User: The target is an FCP1 homology domain-containing protein from Candidatus Thioglobus sp.: MGKVMHIYFDLDNTLIDEKGETVRPGIFELLDSFKDNGIKLSIWTASVRERAEPILGELKLRPYFSDVVYRDDYDPDATWGSSRPKDIRFGDGDMLIDDSHNHIDFVKSIGRKGFRITPYISFIDPNPDPTELEQIHTIVLPDVPFKIKRDPWIKRTFKTLFRKKKKLPLWIN
The starting nanobody, numbered sequentially along its chain, is: DVQLQESGGGLVQAGGSLRLSCAASGSLLDMDIVGWWRQAPGKEREFVARINLNGIIRLADSVKGRFTISIDSAENTLALQMNRLKPEDTAVYYCFAYGGEVYWGQGTQVTVSS

Predicted starting complex, target first:
Amino acid sequence: MGKVMHIYFDLDNTLIDEKGETVRPGIFELLDSFKDNGIKLSIWTASVRERAEPILGELKLRPYFSDVVYRDDYDPDATWGSSRPKDIRFGDGDMLIDDSHNHIDFVKSIGRKGFRITPYISFIDPNPDPTELEQIHTIVLPDVPFKIKRDPWIKRTFKTLFRKKKKLPLWIN
Amino acid sequence: DVQLQESGGGLVQAGGSLRLSCAASGSLLDMDIVGWWRQAPGKEREFVARINLNGIIRLADSVKGRFTISIDSAENTLALQMNRLKPEDTAVYYCFAYGGEVYWGQGTQVTVSS
């Protein structure tokens, strides 16, 4: 198992929520630690540039990443979600972090590291447990102390989910 | 589509215990998140406990040390062991799963008398 020097992150449900409106709590702490320790960071997304690029700017994620692979870069003929694997070897990637079972299985099959993270769905769990991010950090930088400090004010996303019946799925009675 | 059915609710005195069970028509181990919410009369539904796809458990602060959540893969059931019950635990308890879509059970009543 080689040392992790270059990490690819999925975008949707990994870095950001299902609507592209919020960043997964704890992500900036993780990215800061990786950058401070010389880890190269890139994004590989099945989203097209037209959608993803504005989101990265608005959510202040773009400066953390050296490169972004959009769907139109690696699967330009696809009209739906990605049908091609995220072959991180093309960018000399060591590890993929993604909520997709298929993409994680693929990178493991080619001898690279993968961490399947629980999808970040803010209307279900607006403040997910930081343990998965801490586990990722331990895999990449086992000798560097790391603890995610929770921001209590993330409650706003949580309040929207559970205080407005109009926002709950119709099958909830 | 996954169907969820809770059981094990009932009336119990404060300090007592109950074990809730949730049977699922599809594999719970294939779900990204499984858990329990509860709703007391006149209140909004609130989070109780969940297990994520990496097996990491989160409990609401109000139930830590008293409640335990687990999956029995052989029976394909999600369980909530509730110990040292308090009157404020009185609620309808809902089983919950997420795997691309949100699935809720119909709920089971838990009533804790003082």

Expert: All structures and changes in binding described here are computed predictions rather than measurements.

User: Is this binder improved by R58->N in CDR2?

Expert: It appears so; predicted binding improves. The binder's R58 forms a salt bridge with target D125 and hydrogen-bonds to the backbone of N127, but lies near the target's positive R150. The neutral asparagine instead hydrogen-bonds to target D129, while binder R50 settles against D125. Relief of charge repulsion may outweigh the lost bridge. This mutant becomes the parent.

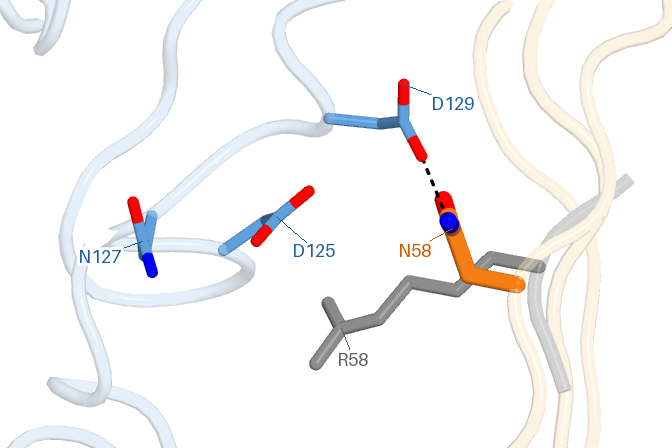
R58->N is shown near target D125, N127 and D129, with the old side chain gray, the new one orange and the target's residues blue. Dashes in these pictures mark polar contacts in a single prediction; some don't hold up in repeat predictions, and the text doesn't count them.

User: Would I33->S in CDR1 disrupt binding to the target?

Expert: Yes, predicted binding is severely disrupted. The binder's I33 rests against target T118, and with serine there is no reliable placement of the nanobody. A small polar side chain probably cannot replace that nonpolar contact, so I33 stays.

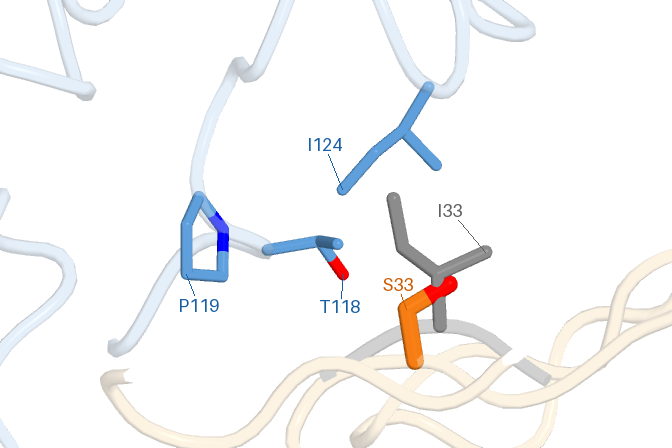
I33->S is shown with target T118, P119 and I124.

User: Would N52->K with I56->N, both in CDR2, strengthen the binder's grip?

Expert: No, the predicted grip is much weaker. The binder's N52 hydrogen-bonds to target T118, and its I56 lies against target D129, T131 and E132. The mutant has no dependable bound structure. Lysine may be too long, or asparagine too polar, but their effects cannot be separated.

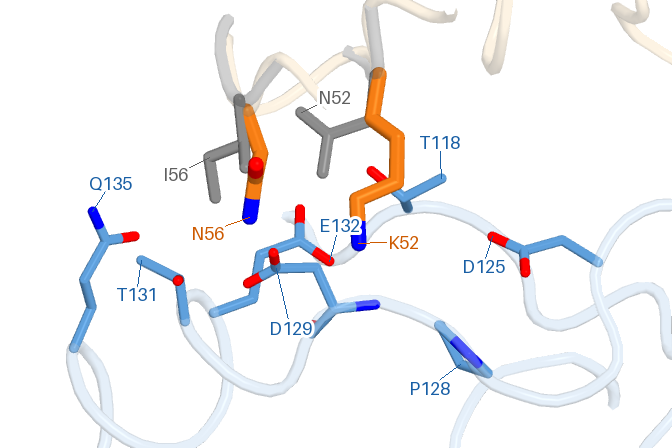
N52->K and I56->N are overlaid on the parent's pose, near target T118, D129, T131 and E132.

User: Is I56->L alone an upgrade over the parent?

Expert: No, it is predicted to be a large downgrade, with the binding arrangement left uncertain. Leucine is as large and greasy as isoleucine but branches farther from the backbone. This suggests that shape matters where the target's D129 loop runs into the helix bearing T131 and E132.

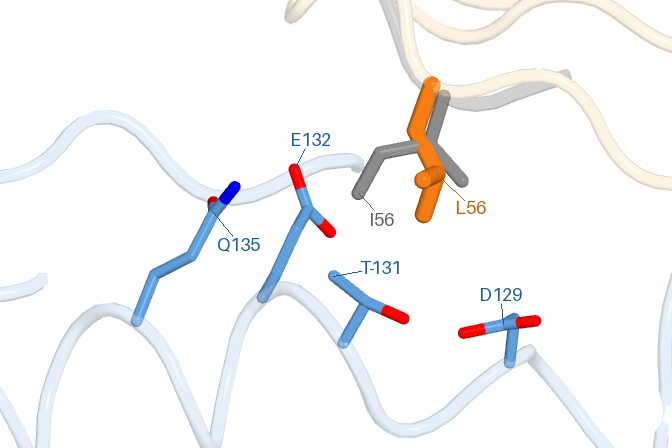
I56->L is shown with target D129, T131, E132 and Q135.

User: Is the binder improved by N54->R and G55->D in CDR2?

Expert: It appears not; predicted binding worsens greatly. The binder's N54 hydrogen-bonds to both the backbone of target R116 and target E132, while its G55 makes no lasting contact. The mutant cannot be placed with certainty. Arginine may overshoot the site, or losing glycine may strain the loop.

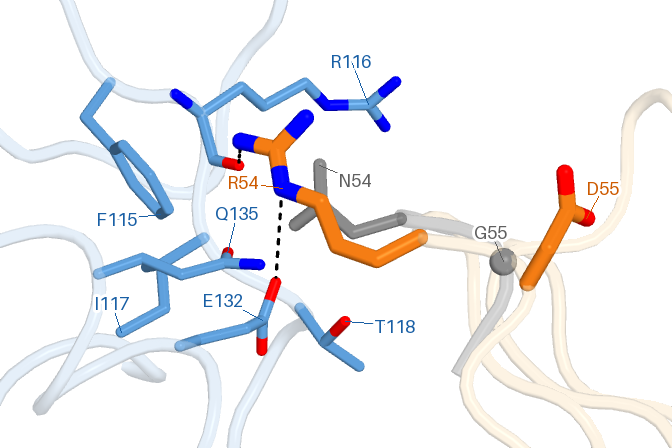
N54->R and G55->D are shown near target R116, T118 and E132.

User: Would D32->S in CDR1 with L53->Y in CDR2 disrupt binding?

Expert: Yes, badly, according to the prediction. The binder's D32 pairs with target R116 and touches P119. Its L53 nestles against target R116, I117 and T118, with a backbone hydrogen bond to T118. No convincing complex emerges once that charge is gone and the leucine enlarged, and either edit could be responsible.

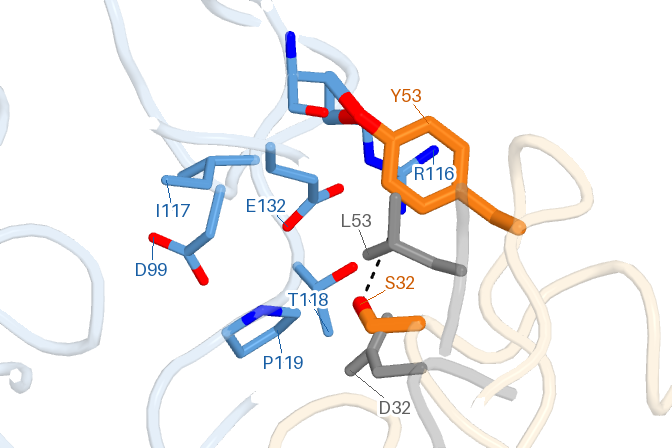
D32->S and L53->Y are shown near target R116, I117, T118 and P119.

User: Would V102->S in CDR3 strengthen the grip?

Expert: No, it weakens the modelled grip. The binder's V102 sits against F123 and I124 in a target loop, whereas serine only grazes I124. The nanobody shifts, and its N54 loses close contact with target E132. In this parent, the lost hydrophobic contact seems to go uncompensated.

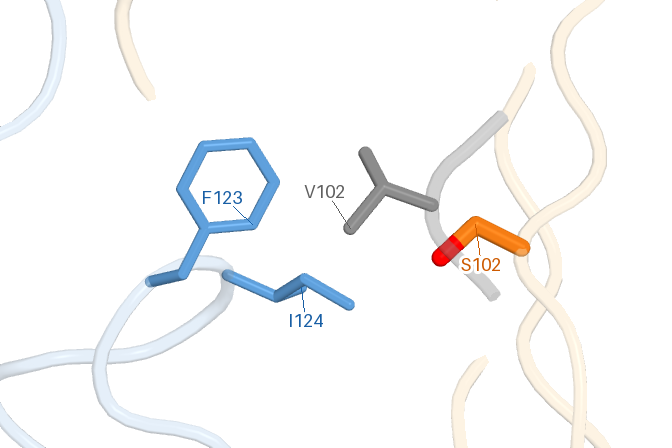
V102->S is shown with target F123 and I124.

User: Is D32->M with I56->K an upgrade?

Expert: No, it is a steep predicted downgrade, without a trustworthy binding mode. Methionine cannot make the salt bridge to target R116. Lysine might seem suited to target D129 and E132, but it gives up isoleucine's compact shape. The blame cannot be assigned to either edit alone.

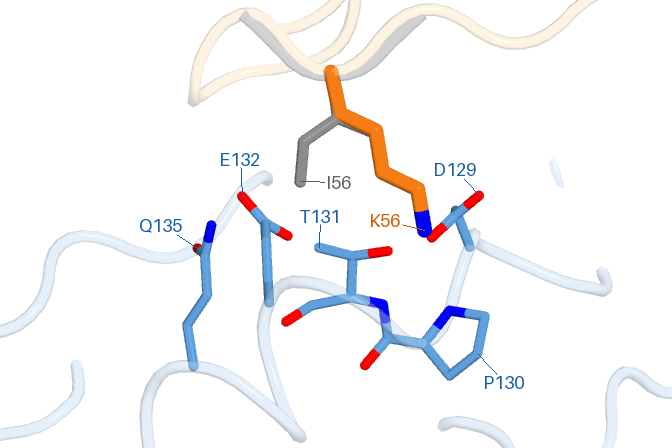
I56->K is overlaid on the parent's pose, near target D129, T131 and E132.

User: Is the binder improved by N58->R together with V102->I?

Expert: It appears not; computed binding is far worse, and the docking becomes unreliable. The edits remove the asparagine that bonds to target D129 and enlarge the side chain facing target F123 and I124. Since the starting design forms an interface with R58, isoleucine may be adding to the cost of that reversal.

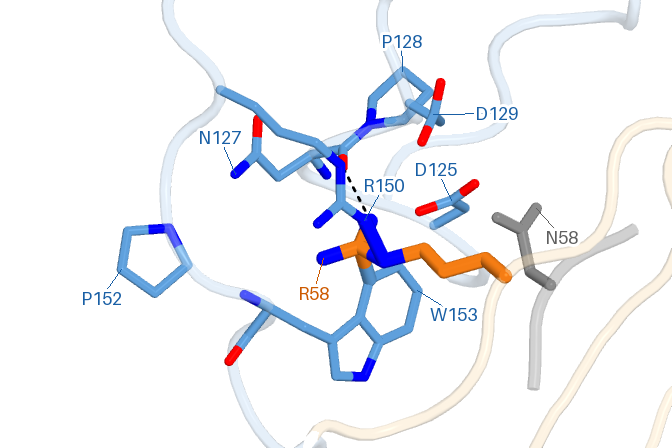
N58->R is shown near target D125, N127, D129 and R150.

User: Would R50->L in CDR2, combined with V102->S, disrupt binding?

Expert: No, it greatly enhances predicted binding. The binder's R50 forms a salt bridge with target D125 but also sits near target R150. Leucine still touches D125, without the charge. Binder S102 again only skims target I124, and binder N58 loses its hydrogen bond to target D129.

Because V102->S alone does worse in the same parent, the gain points to R50->L, by itself or in concert with serine. Removing a positive charge near target R150 is a plausible reason. Both edits pass into the new parent.

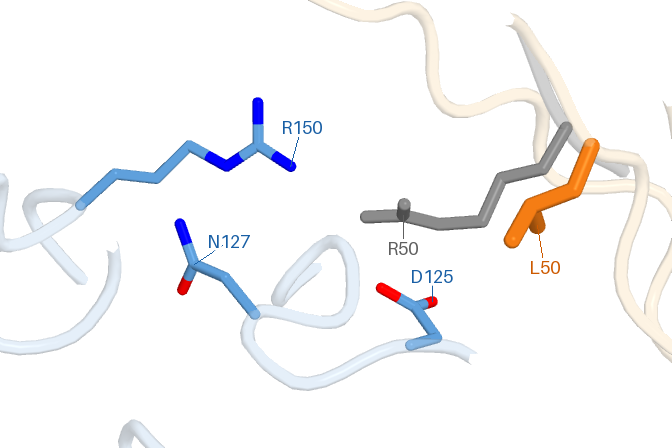
R50->L is shown with target D125, N127 and R150.

User: Would L53->F with S102->Y strengthen the grip?

Expert: No, the predicted grip weakens. Binder F53 still touches target R116, I117 and T118, but the backbone hydrogen bond to T118 disappears. Binder Y102 reaches target I121, F123 and I124. The nanobody moves, so its framework W37 meets target T157 and F158 and its R45 backbone bonds to F158, while its N54 loses close contact with target E132. The added contacts apparently do not repay the disturbance to CDR2.

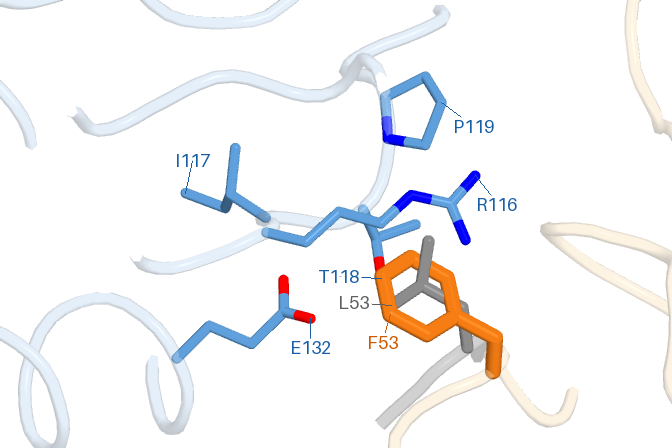
L53->F is shown near target R116, I117, T118 and E132.

User: Is I56->H an upgrade over the parent?

Expert: No, the prediction is a major downgrade, with no well-defined complex. Histidine's flat, polar ring probably fits poorly where isoleucine meets target D129, T131 and E132. As with leucine, the site seems particular about shape.

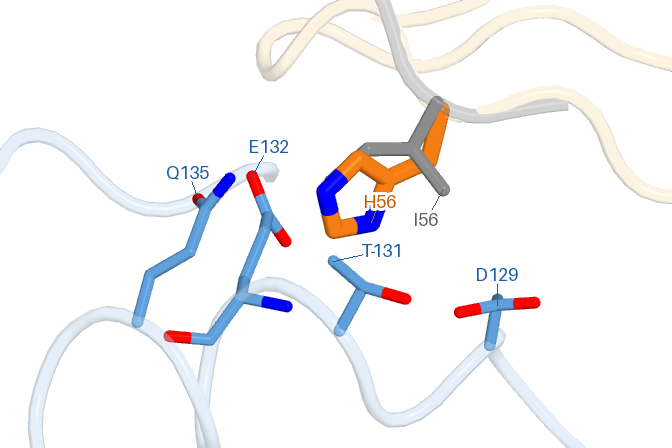
I56->H is overlaid on the parent's pose, with target D129, T131, E132 and Q135.

User: Is the binder improved by N54->A?

Expert: It appears not; predicted binding falls sharply, and the nanobody's placement becomes doubtful. Alanine has no amide to hydrogen-bond with the target's R116 backbone and E132. As this edit comes alone, it argues that the link between the target's strand and helix is important.

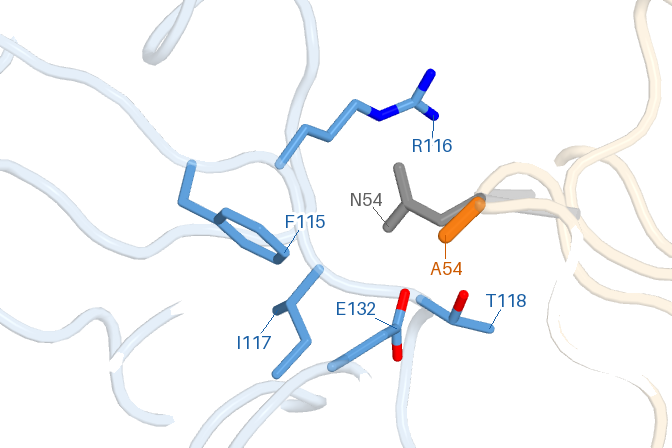
N54->A is overlaid on the parent's pose, near target R116, I117 and E132.

User: Would N58->G with F96->L in CDR3 disrupt binding?

Expert: Yes, modelled binding is heavily disrupted, and no credible arrangement remains. In this parent, binder N58 only brushes target D125, N127 and D129, while binder F96 presses on target I124. Losing the ring is a reasonable suspect, though glycine could also loosen the binder's backbone.

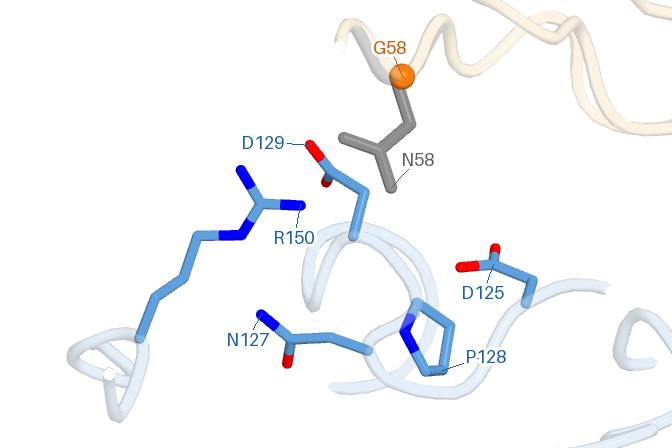
N58->G is overlaid on the parent's pose, near target D125, N127 and D129.

User: Would I56->T with F96->H strengthen the grip?

Expert: No, the expected grip is far weaker, with the bound orientation unresolved. Threonine keeps isoleucine's branching beside target T131, and histidine keeps a ring beside target I124, but both are smaller and more polar. Rough resemblance seems insufficient at one or both sites.

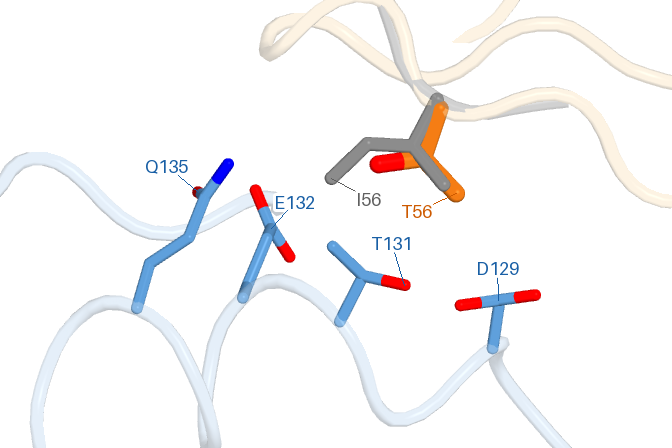
I56->T is overlaid on the parent's pose, with target D129, T131, E132 and Q135.

User: Is L50->I with N58->K an upgrade?

Expert: Yes, it is a predicted upgrade. Binder I50 makes less contact with target D125 than leucine does, while K58 replaces asparagine's faint contacts with a salt bridge to D125 and a hydrogen bond to the backbone of target N127. The original R58 makes these bonds too, but alongside R50 and close to target R150. A lone positive charge may suit this patch better, although neither edit is tested separately. Both are carried forward.

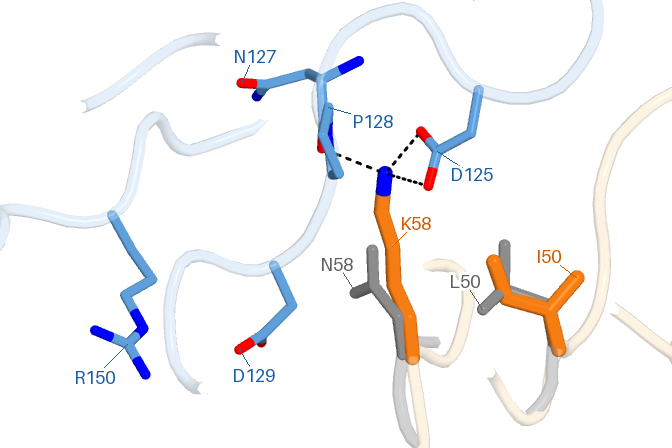
L50->I and N58->K are shown near target D125, N127, D129 and R150.

User: Is this binder improved by D32->G?

Expert: It appears not; predicted binding is much worse. Glycine loses the salt bridge to target R116 and hardly reaches R116, T118 or P119. The nanobody shifts, gaining a backbone hydrogen bond from its D30 to target R116. However, its L53 leaves target I117, and its N54 loses the bond to the R116 backbone. The aspartate seems to hold neighboring CDR2 in position as well.

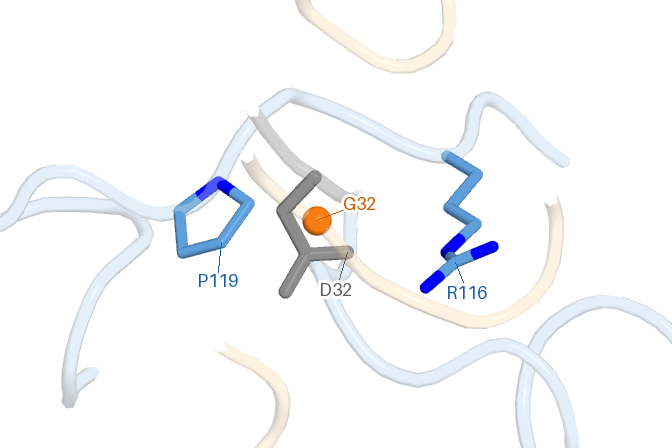
D32->G is shown with target R116 and P119.

User: Which design comes out best, and what does this target want from a binder?

Expert: The best carries R50->I, R58->K and V102->S relative to the start. It is predicted to bind far better, with a confidently modelled interface.

Its sequence is: DVQLQESGGGLVQAGGSLRLSCAASGSLLDMDIVGWWRQAPGKEREFVAIINLNGIIKLADSVKGRFTISIDSAENTLALQMNRLKPEDTAVYYCFAYGGESYWGQGTQVTVSS

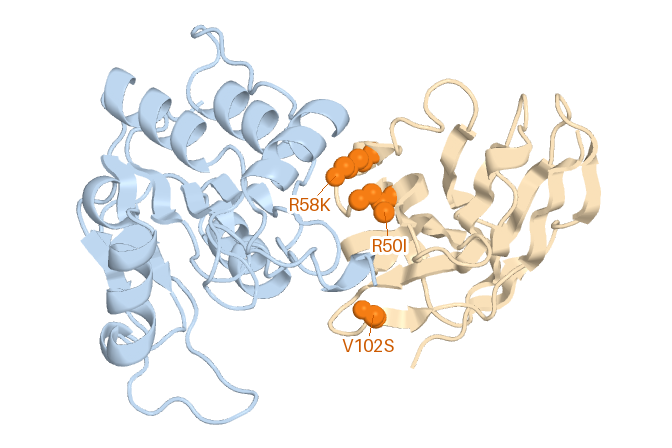
The final complex shows the target in pale blue, the binder in pale orange and the side chains that differ from the start as orange spheres.

The predictions favor a close fit along the target's R116 to T118 stretch. On the binder, that means acidic D32 opposite target R116, nonpolar I33 and L53 against target T118 with N52 alongside, and the N54 amide linking the target's R116 backbone to E132. Binder position 56 favors isoleucine against target D129 and T131, with even leucine faring poorly.

The target's I124 is met by nonpolar binder residues I33, W37, F96 and Y98, with Y98 also covering target I121. The evidence for keeping N52, L53 and F96 comes only from paired edits, and binder position 102 can be small when position 50 is aliphatic.

Near target D125, the predictions favor an uncharged aliphatic residue at binder position 50 and lysine at 58. They disfavor crowding arginines near target R150, stripping the side chains from binder D32 or N54, making binder I33 small and polar, and adding bulk that gains contacts while displacing CDR2.